Side-chain swaps in a minibinder for a Mannheimia SH3 domain-containing protein

The target is an SH3 domain-containing protein from Mannheimia.

Target sequence: MKLKITVDHKGEGAFPLFKQGSKIHLGKECDRYPNWFSCEIAGYTTYVPRHFVAQGKLLCDYNPTELAVKKDEIVNLIELCYGWAIVERDKDVGWLPCDILISNI

Starting minibinder: IKMGEYLEFARRASKIEGVANVSKTPLTMYVLFYDNEPIPASKLEEVERIAEEALGEPVVIRLGRDRHKGLPVIRLPEVGSKNN

Every structure and binding effect here is inferred by computation, and none has been measured.

The first mutant is E45M. Glu45, in the binder's second helix, rests against the target's Met1 and hydrogen bonds to its backbone. The predicted effect is negative, so the starting design remains the current lead. Methionine still touches Met1, but its side chain cannot replace the hydrogen bond, which is the likely cost.

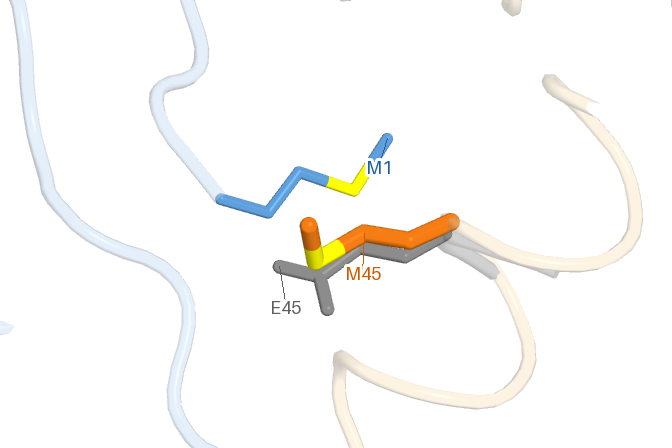
E45M beside target Met1, with the old side chain in gray, the new one in orange and the target in blue. In every panel, a dashed line is a polar contact in that particular model; the text counts only contacts that most of the models share.

E45A trims the same glutamate, with its bond to target Met1, down to a methyl group. This mutant is expected to be a weaker binder than the current lead. Alanine only grazes Met1. Both a long and a short nonpolar side chain fall behind, suggesting that the carboxylate matters here.

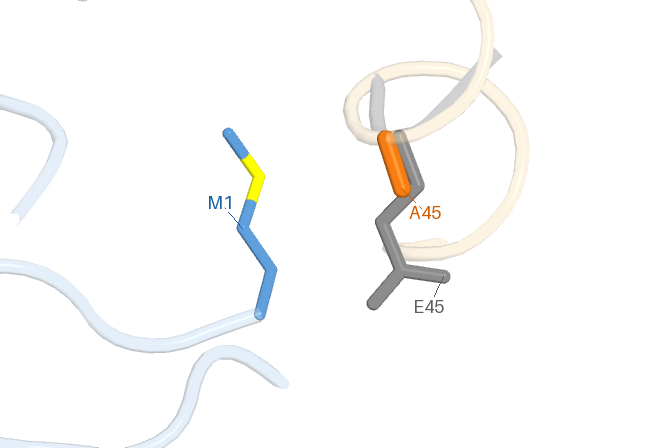
E45A, shown with target Met1.

N21F+E78V replaces two polar residues, in the binder's first and fifth strands, that have no lasting contact with the target. The predicted effect is positive, and both swaps enter the current lead. Neither Phe21 nor Val78 settles against the target, so contacts do not explain the gain. Both residue types suit strands and might steady the binder's fold.

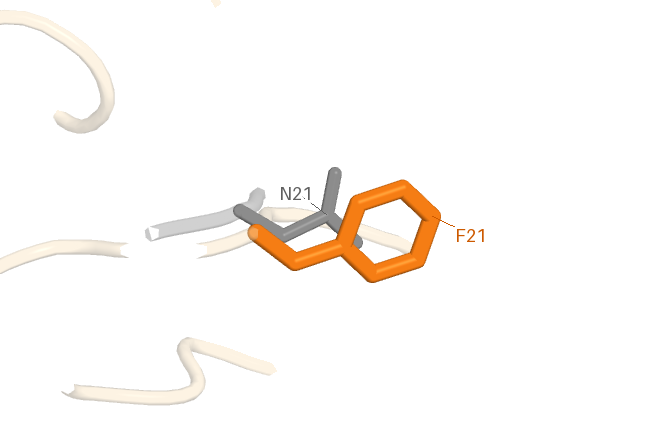
N21F, with no target residue near enough to draw.

Next comes L63I+G80L. The binder's loop residue Leu63 nestles against target Leu80, Cys98 and Leu101 and shares a backbone hydrogen bond with Leu101, while its Gly80, in the fifth strand, has no regular target partner. The pair is expected to be a stronger binder and becomes the current lead.

Ile63 keeps the same partners, and the binder's new Leu80 finds none. Elsewhere, binder Asp35 trades a hydrogen bond to target Asn35 for one to the Tyr82 backbone. Binder Ala41 and Leu76 gain contact with target Ile78 and Leu80, respectively, and binder Arg65 loses its bond to target Arg32. The interface may be settling into a better fit, though neither swap can take sole credit.

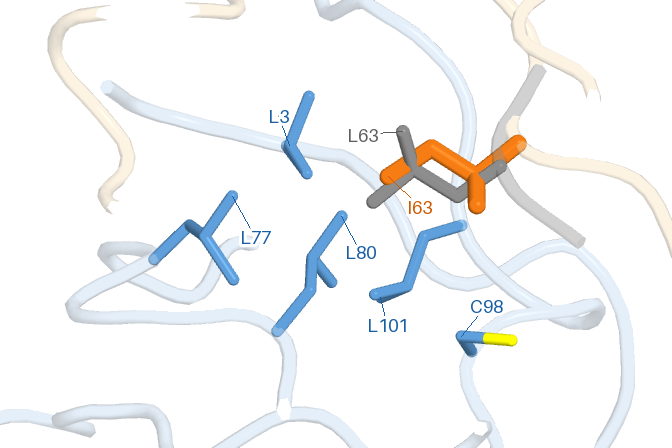
L63I among target Leu3, Leu77, Leu80, Cys98 and Leu101.

A41K+E45F changes two positions in the binder's second helix. Ala41 lies against target Leu77 and Ile78, bonding backbone to backbone with the latter, and Glu45 holds target Met1. The predicted effect is strongly negative. The mutant cannot be placed reliably on the target. A long, charged lysine may fit poorly on this hydrophobic patch, and phenylalanine cannot supply glutamate's hydrogen bond.

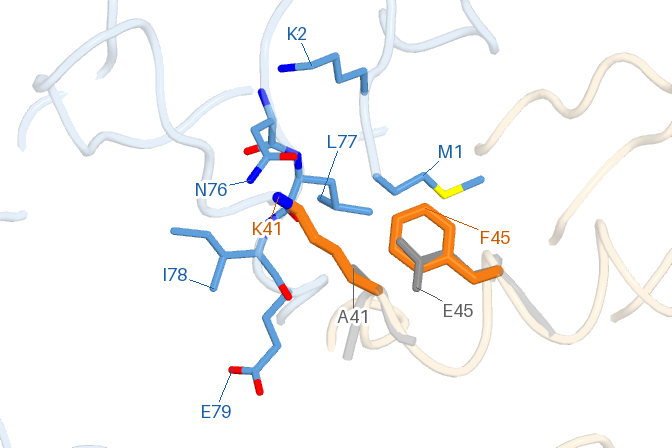
A41K+E45F laid onto the earlier design's pose, near target Met1, Leu77 and Ile78.

In N36Q+L44Q, two binder residues become glutamine. Loop residue Asn36 bonds through its backbone to target Arg50, and Leu44, in the second helix, touches target Met1 and Leu80. A much weaker binder is expected, and no trustworthy bound arrangement emerges. Putting a polar amide between two greasy side chains is a plausible cause, although L44Q is not tested alone.

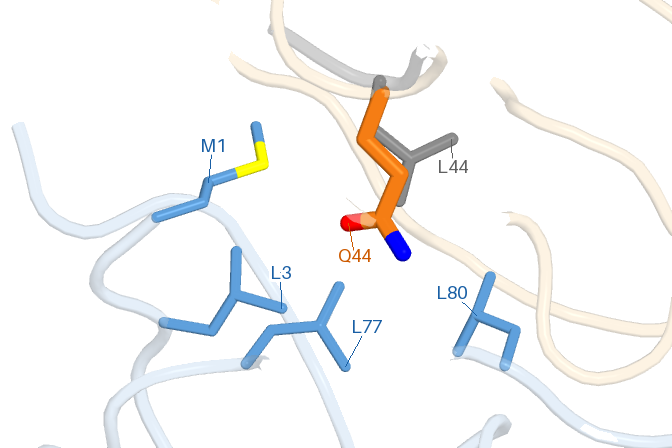
L44Q superimposed on the earlier design's pose, with target Met1, Leu3, Leu77 and Leu80.

A41V adds two methyl groups to the binder alanine that sits against target Leu77 and Ile78. Its predicted effect is negative. Valine keeps those contacts and the backbone bond, and even reaches target Met1, but binder Ile63 loses its packing against target Leu101. Extra bulk here may disturb how the rest of the binder sits.

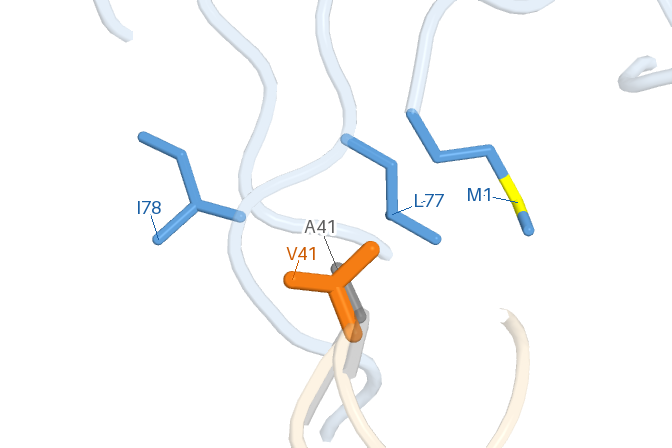
A41V next to target Met1, Leu77 and Ile78.

N36H puts a histidine at the binder loop position whose backbone bonds to target Arg50. The predicted effect is about neutral, and the current lead keeps Asn36. The bond survives, as makes sense for a main-chain interaction. Farther away, binder Arg65 gains contact with target Tyr33, while binder Asn83 parts from target Ile105.

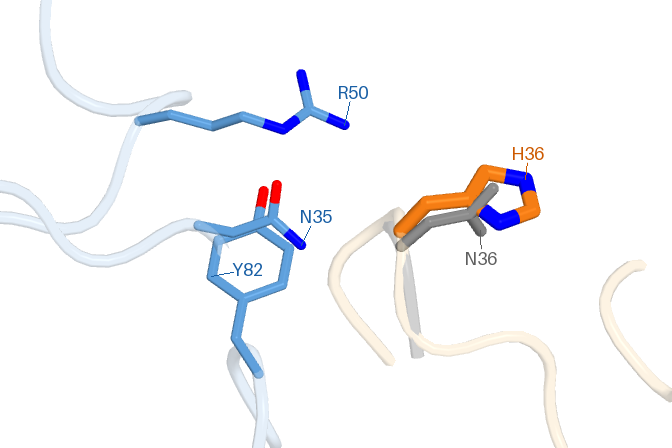
N36H with target Asn35, Arg50 and Tyr82.

P40I replaces a proline just before the binder's second helix that only brushes target Ile78 and Glu79. This mutant is expected to be a much weaker binder. Yet Ile40 leans on Glu79, and binder Arg62 meets target Ile102, so contacts do not account for the drop. Proline's rigid ring may shape the loop for the backbone bonds made on either side of it.

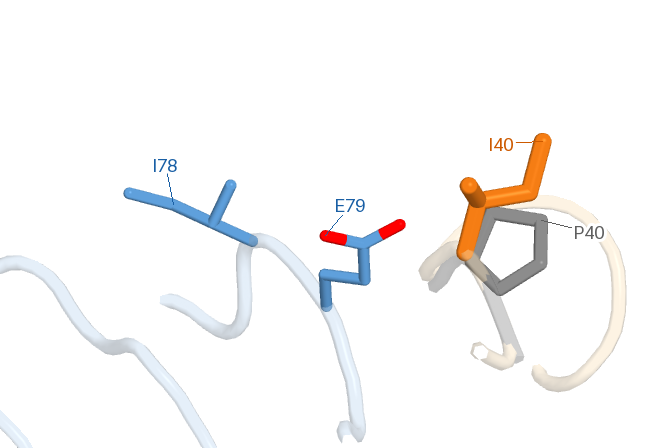
P40I alongside target Ile78 and Glu79.

V73R+I74V alters the binder's fifth strand, where Val73 has no persistent target contact and Ile74 skims target Pro34. The predicted effect is negative. Neither new residue engages the target, and the changes appear elsewhere. Binder Pro58 and Ile61 gain contacts, but binder Leu44 leaves target Leu80, and hydrogen bonds to the target's Tyr82 and Leu101 backbones disappear. An indirect effect through the binder's fold seems likely.

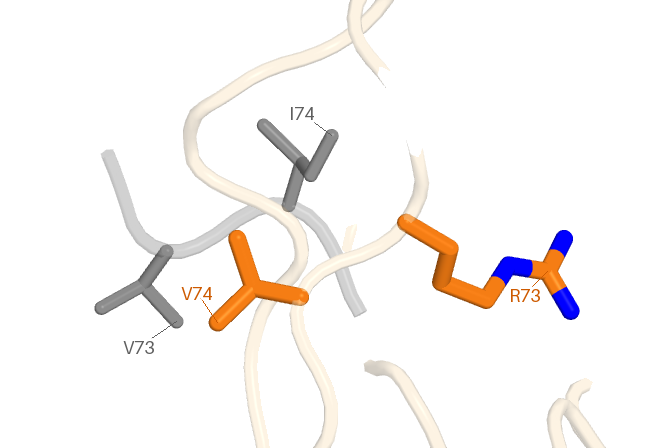
V73R+I74V, with the old binder laid onto the new pose and no target residue close enough to show.

E37V+I63W changes binder Glu37, a loop residue forming a salt bridge with target Arg50, and binder Ile63, seated on target Leu80, Cys98 and Leu101. The result is expected to be a far weaker binder. Val37 loses the bridge and just grazes target Tyr82. Trp63 extends to target Leu3 but gives up the backbone bond to Leu101. The lost charge pair, the bulky ring or both could be responsible.

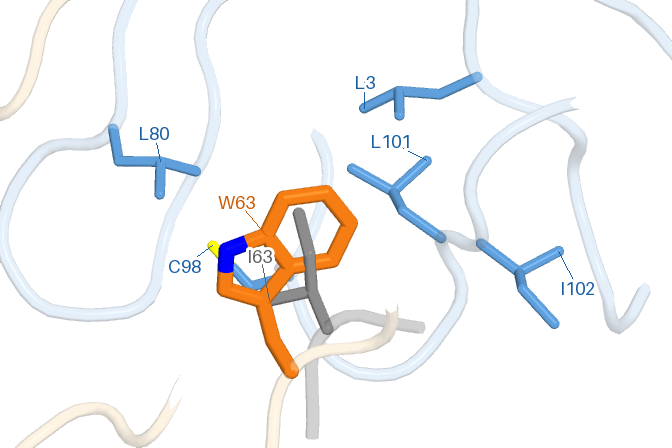
I63W among target Leu3, Leu80, Cys98, Leu101 and Ile102.

S81A removes the hydroxyl from a binder loop serine that has no stable contact with the target. The predicted effect is strongly positive, making this mutant the current lead. Ala81 now rests on target Ile105, a nonpolar side chain that probably prefers a methyl group to a hydroxyl as its neighbor.

Other contacts rearrange too. Binder Arg62 meets target Ile102, and binder Arg65 regains both target Tyr33 and its bond to the Arg32 backbone. Binder Pro38 and Leu76 let go of target Glu79 and Leu80, and binder Ile63 loses its backbone bond to target Leu101, so that bond appears dispensable.

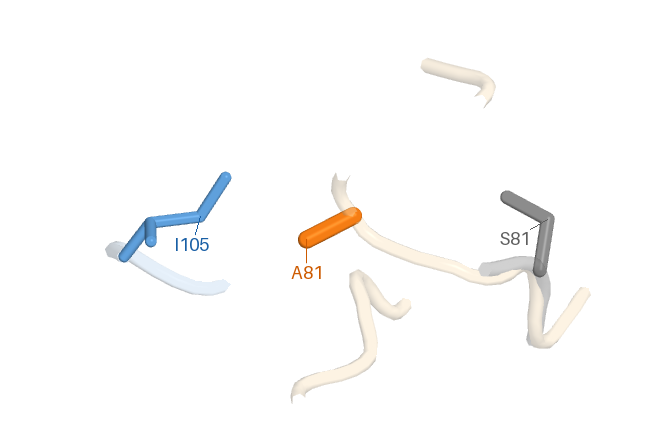
S81A beside target Ile105, with the old binder laid onto the new pose.

D35I swaps out a binder loop aspartate that now lies against target Tyr82 and hydrogen bonds to the backbones of Tyr82 and Gly83. A much weaker binder is expected. Isoleucine makes only glancing contact with target Asn35 and Tyr82. Its side chain cannot accept hydrogen bonds, so this single swap points to the aspartate's polar contacts as important.

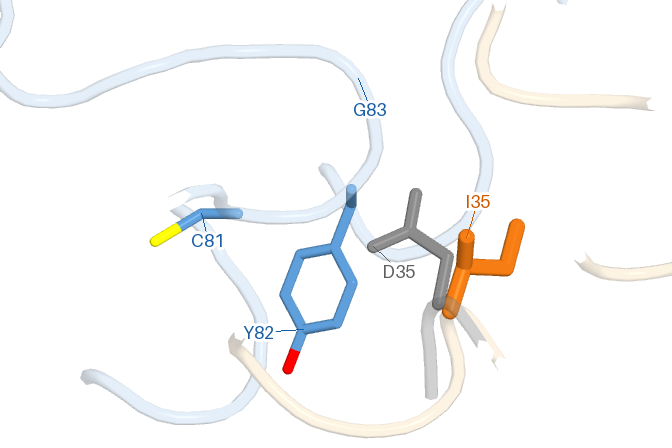
D35I with target Cys81, Tyr82 and Gly83.

D35L+V60K replaces the same aspartate along with Val60, which sits in the binder's third strand against target Ile102 and Ile105. The predicted effect is strongly negative. The binder shifts on the target, leaving Leu35 faintly touching Ile105 and Lys60 without a partner, and binder Glu45 and Arg65 lose their hydrogen bonds. Each swap seems mismatched, one putting grease at a polar site and the other charge at a greasy one.

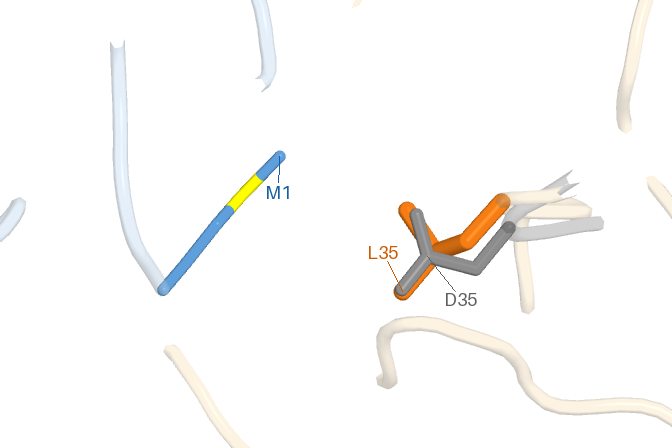
D35L with target Met1, the old binder superimposed on the new pose.

D35L+I63M pairs the leucine swap at the target's Tyr82 loop with a change to binder Ile63, currently touching target Leu80 and Cys98. This mutant is expected to be a weaker binder. Leu35 loses the aspartate's bonds, though its backbone bonds to target Asn35. Met63 adds target Leu3 and Leu101 and restores the Leu101 backbone bond, and binder Pro38 meets target Glu79 and Tyr82. These gains may partly offset losing the aspartate, but methionine's own effect is unknown.

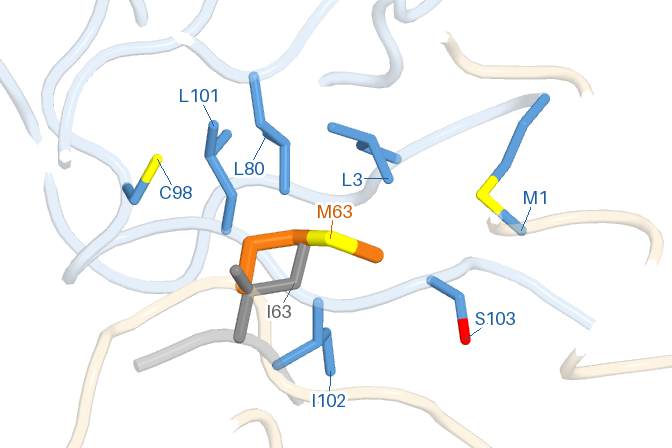
I63M amid target residues including Leu3, Leu80, Cys98 and Leu101.

In I39L+R65L, the binder's loop residue Ile39 starts out bonded backbone to backbone with target Leu80. Its Arg65, in the fourth strand, touches target Tyr33 and Gly83 and bonds to the Arg32 backbone, despite their like charges. The predicted effect is strongly negative. Leu39 keeps its bond and adds packing, but Leu65 scarcely reaches Arg32 and Gly83, and binder Asp35 loses its hydrogen bonds. Any relief from charge repulsion appears outweighed by the lost interactions.

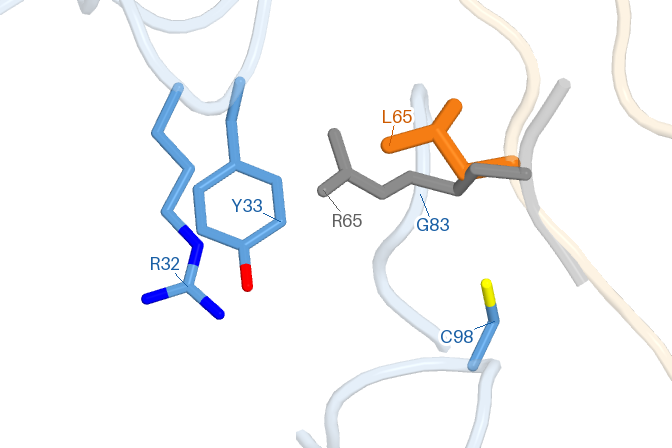
R65L near target Arg32, Tyr33, Gly83 and Cys98.

V60L lengthens the binder valine that lies against target Ile102 and Ile105. Although the swap is conservative, the mutant is expected to be a far weaker binder. Leucine keeps only Ile105, while binder Pro38 picks up target Glu79. Hydrophobicity alone seems insufficient here, and valine's compact, branched shape probably suits both the strand and the target surface.

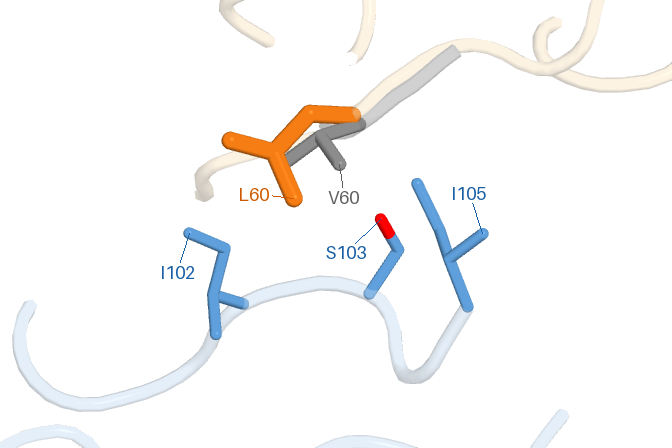
V60L beside target Ile102, Ser103 and Ile105.

D35Y+R62M changes binder Asp35, bonded to target Tyr82 and Gly83, and binder Arg62, a loop residue leaning on target Ile102. The predicted effect is large and negative. Met62 keeps its neighbor, whereas Tyr35 merely brushes target Asn35 and Tyr82. Given the D35I result, the missing aspartate is the likelier cause.

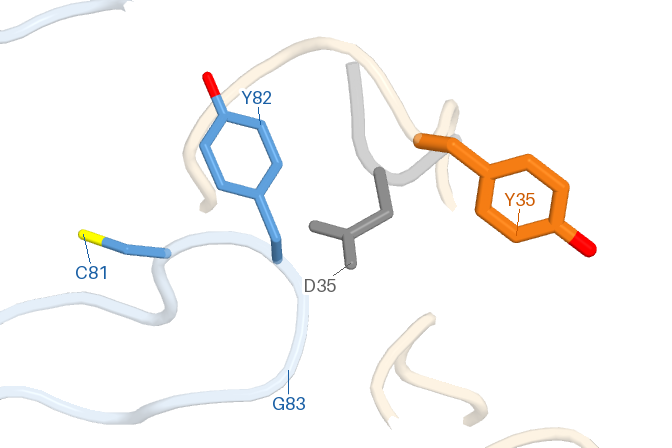
D35Y, shown with target Cys81, Tyr82 and Gly83.

D35L+R65W replaces two binder side chains that bond to the target's backbone, Asp35 at Tyr82 and Gly83, and Arg65 at Arg32. The mutant is expected to be a much weaker binder. Leu35 has no lasting contact. Trp65 covers target Tyr33, Gly83 and Asp99 but lacks the Arg32 bond, suggesting that aromatic packing does not make up for the lost polar contacts.

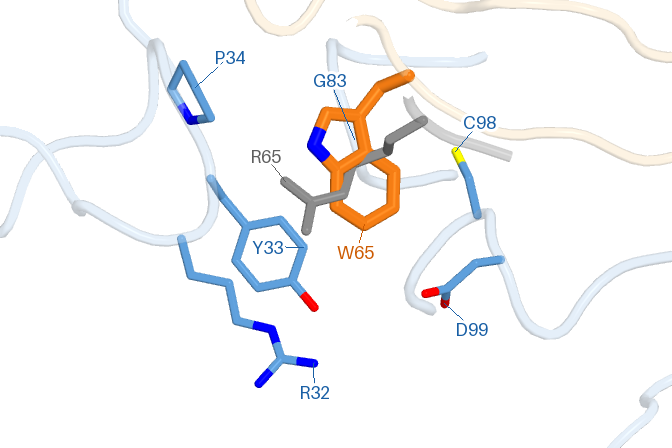
R65W among target residues including Arg32, Tyr33, Gly83 and Asp99.

The best design overall carries N21F+L63I+E78V+G80L+S81A and is expected to be a much stronger binder than the start, with a confidently predicted interface.

Final sequence: IKMGEYLEFARRASKIEGVAFVSKTPLTMYVLFYDNEPIPASKLEEVERIAEEALGEPVVIRIGRDRHKGLPVIRLPVVLAKNN

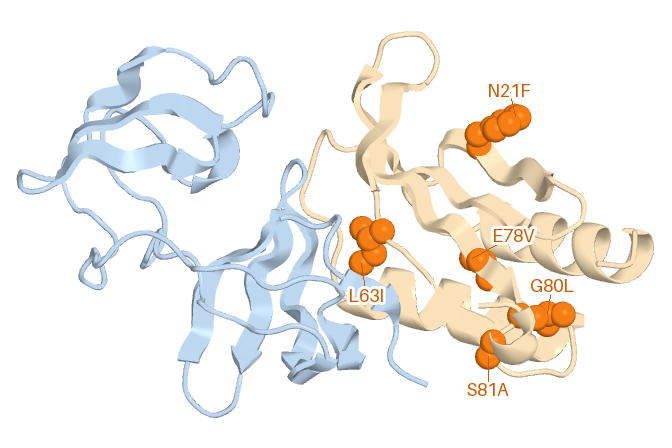
The final complex, with the target in pale blue, the binder in pale orange and the changed side chains as orange spheres.

Against this target, the predictions favor a binder whose backbone, at Ile39, Ala41 and Ile61, pairs with that of target Leu80, Ile78 and Ser103. Around those bonds they favor nonpolar side chains of closely matched size: binder Ala41 on target Leu77, Leu44 on target Met1 and Leu80, Val60 on target Ile102 and Ile105, Ile63 on target Leu80 and Cys98, and Ala81 on target Ile105.

They also favor polar side chains that reach the target's backbone, with binder Asp35 at Tyr82 and Gly83, Glu45 at Met1 and, on less direct evidence, Arg65 at Arg32. Binder position 36 tolerates histidine, while Pro40 is best kept. The predictions argue against trading those polar anchors for hydrophobic residues, enlarging Ala41 or Val60, or placing polar or charged side chains on the target's greasy patches.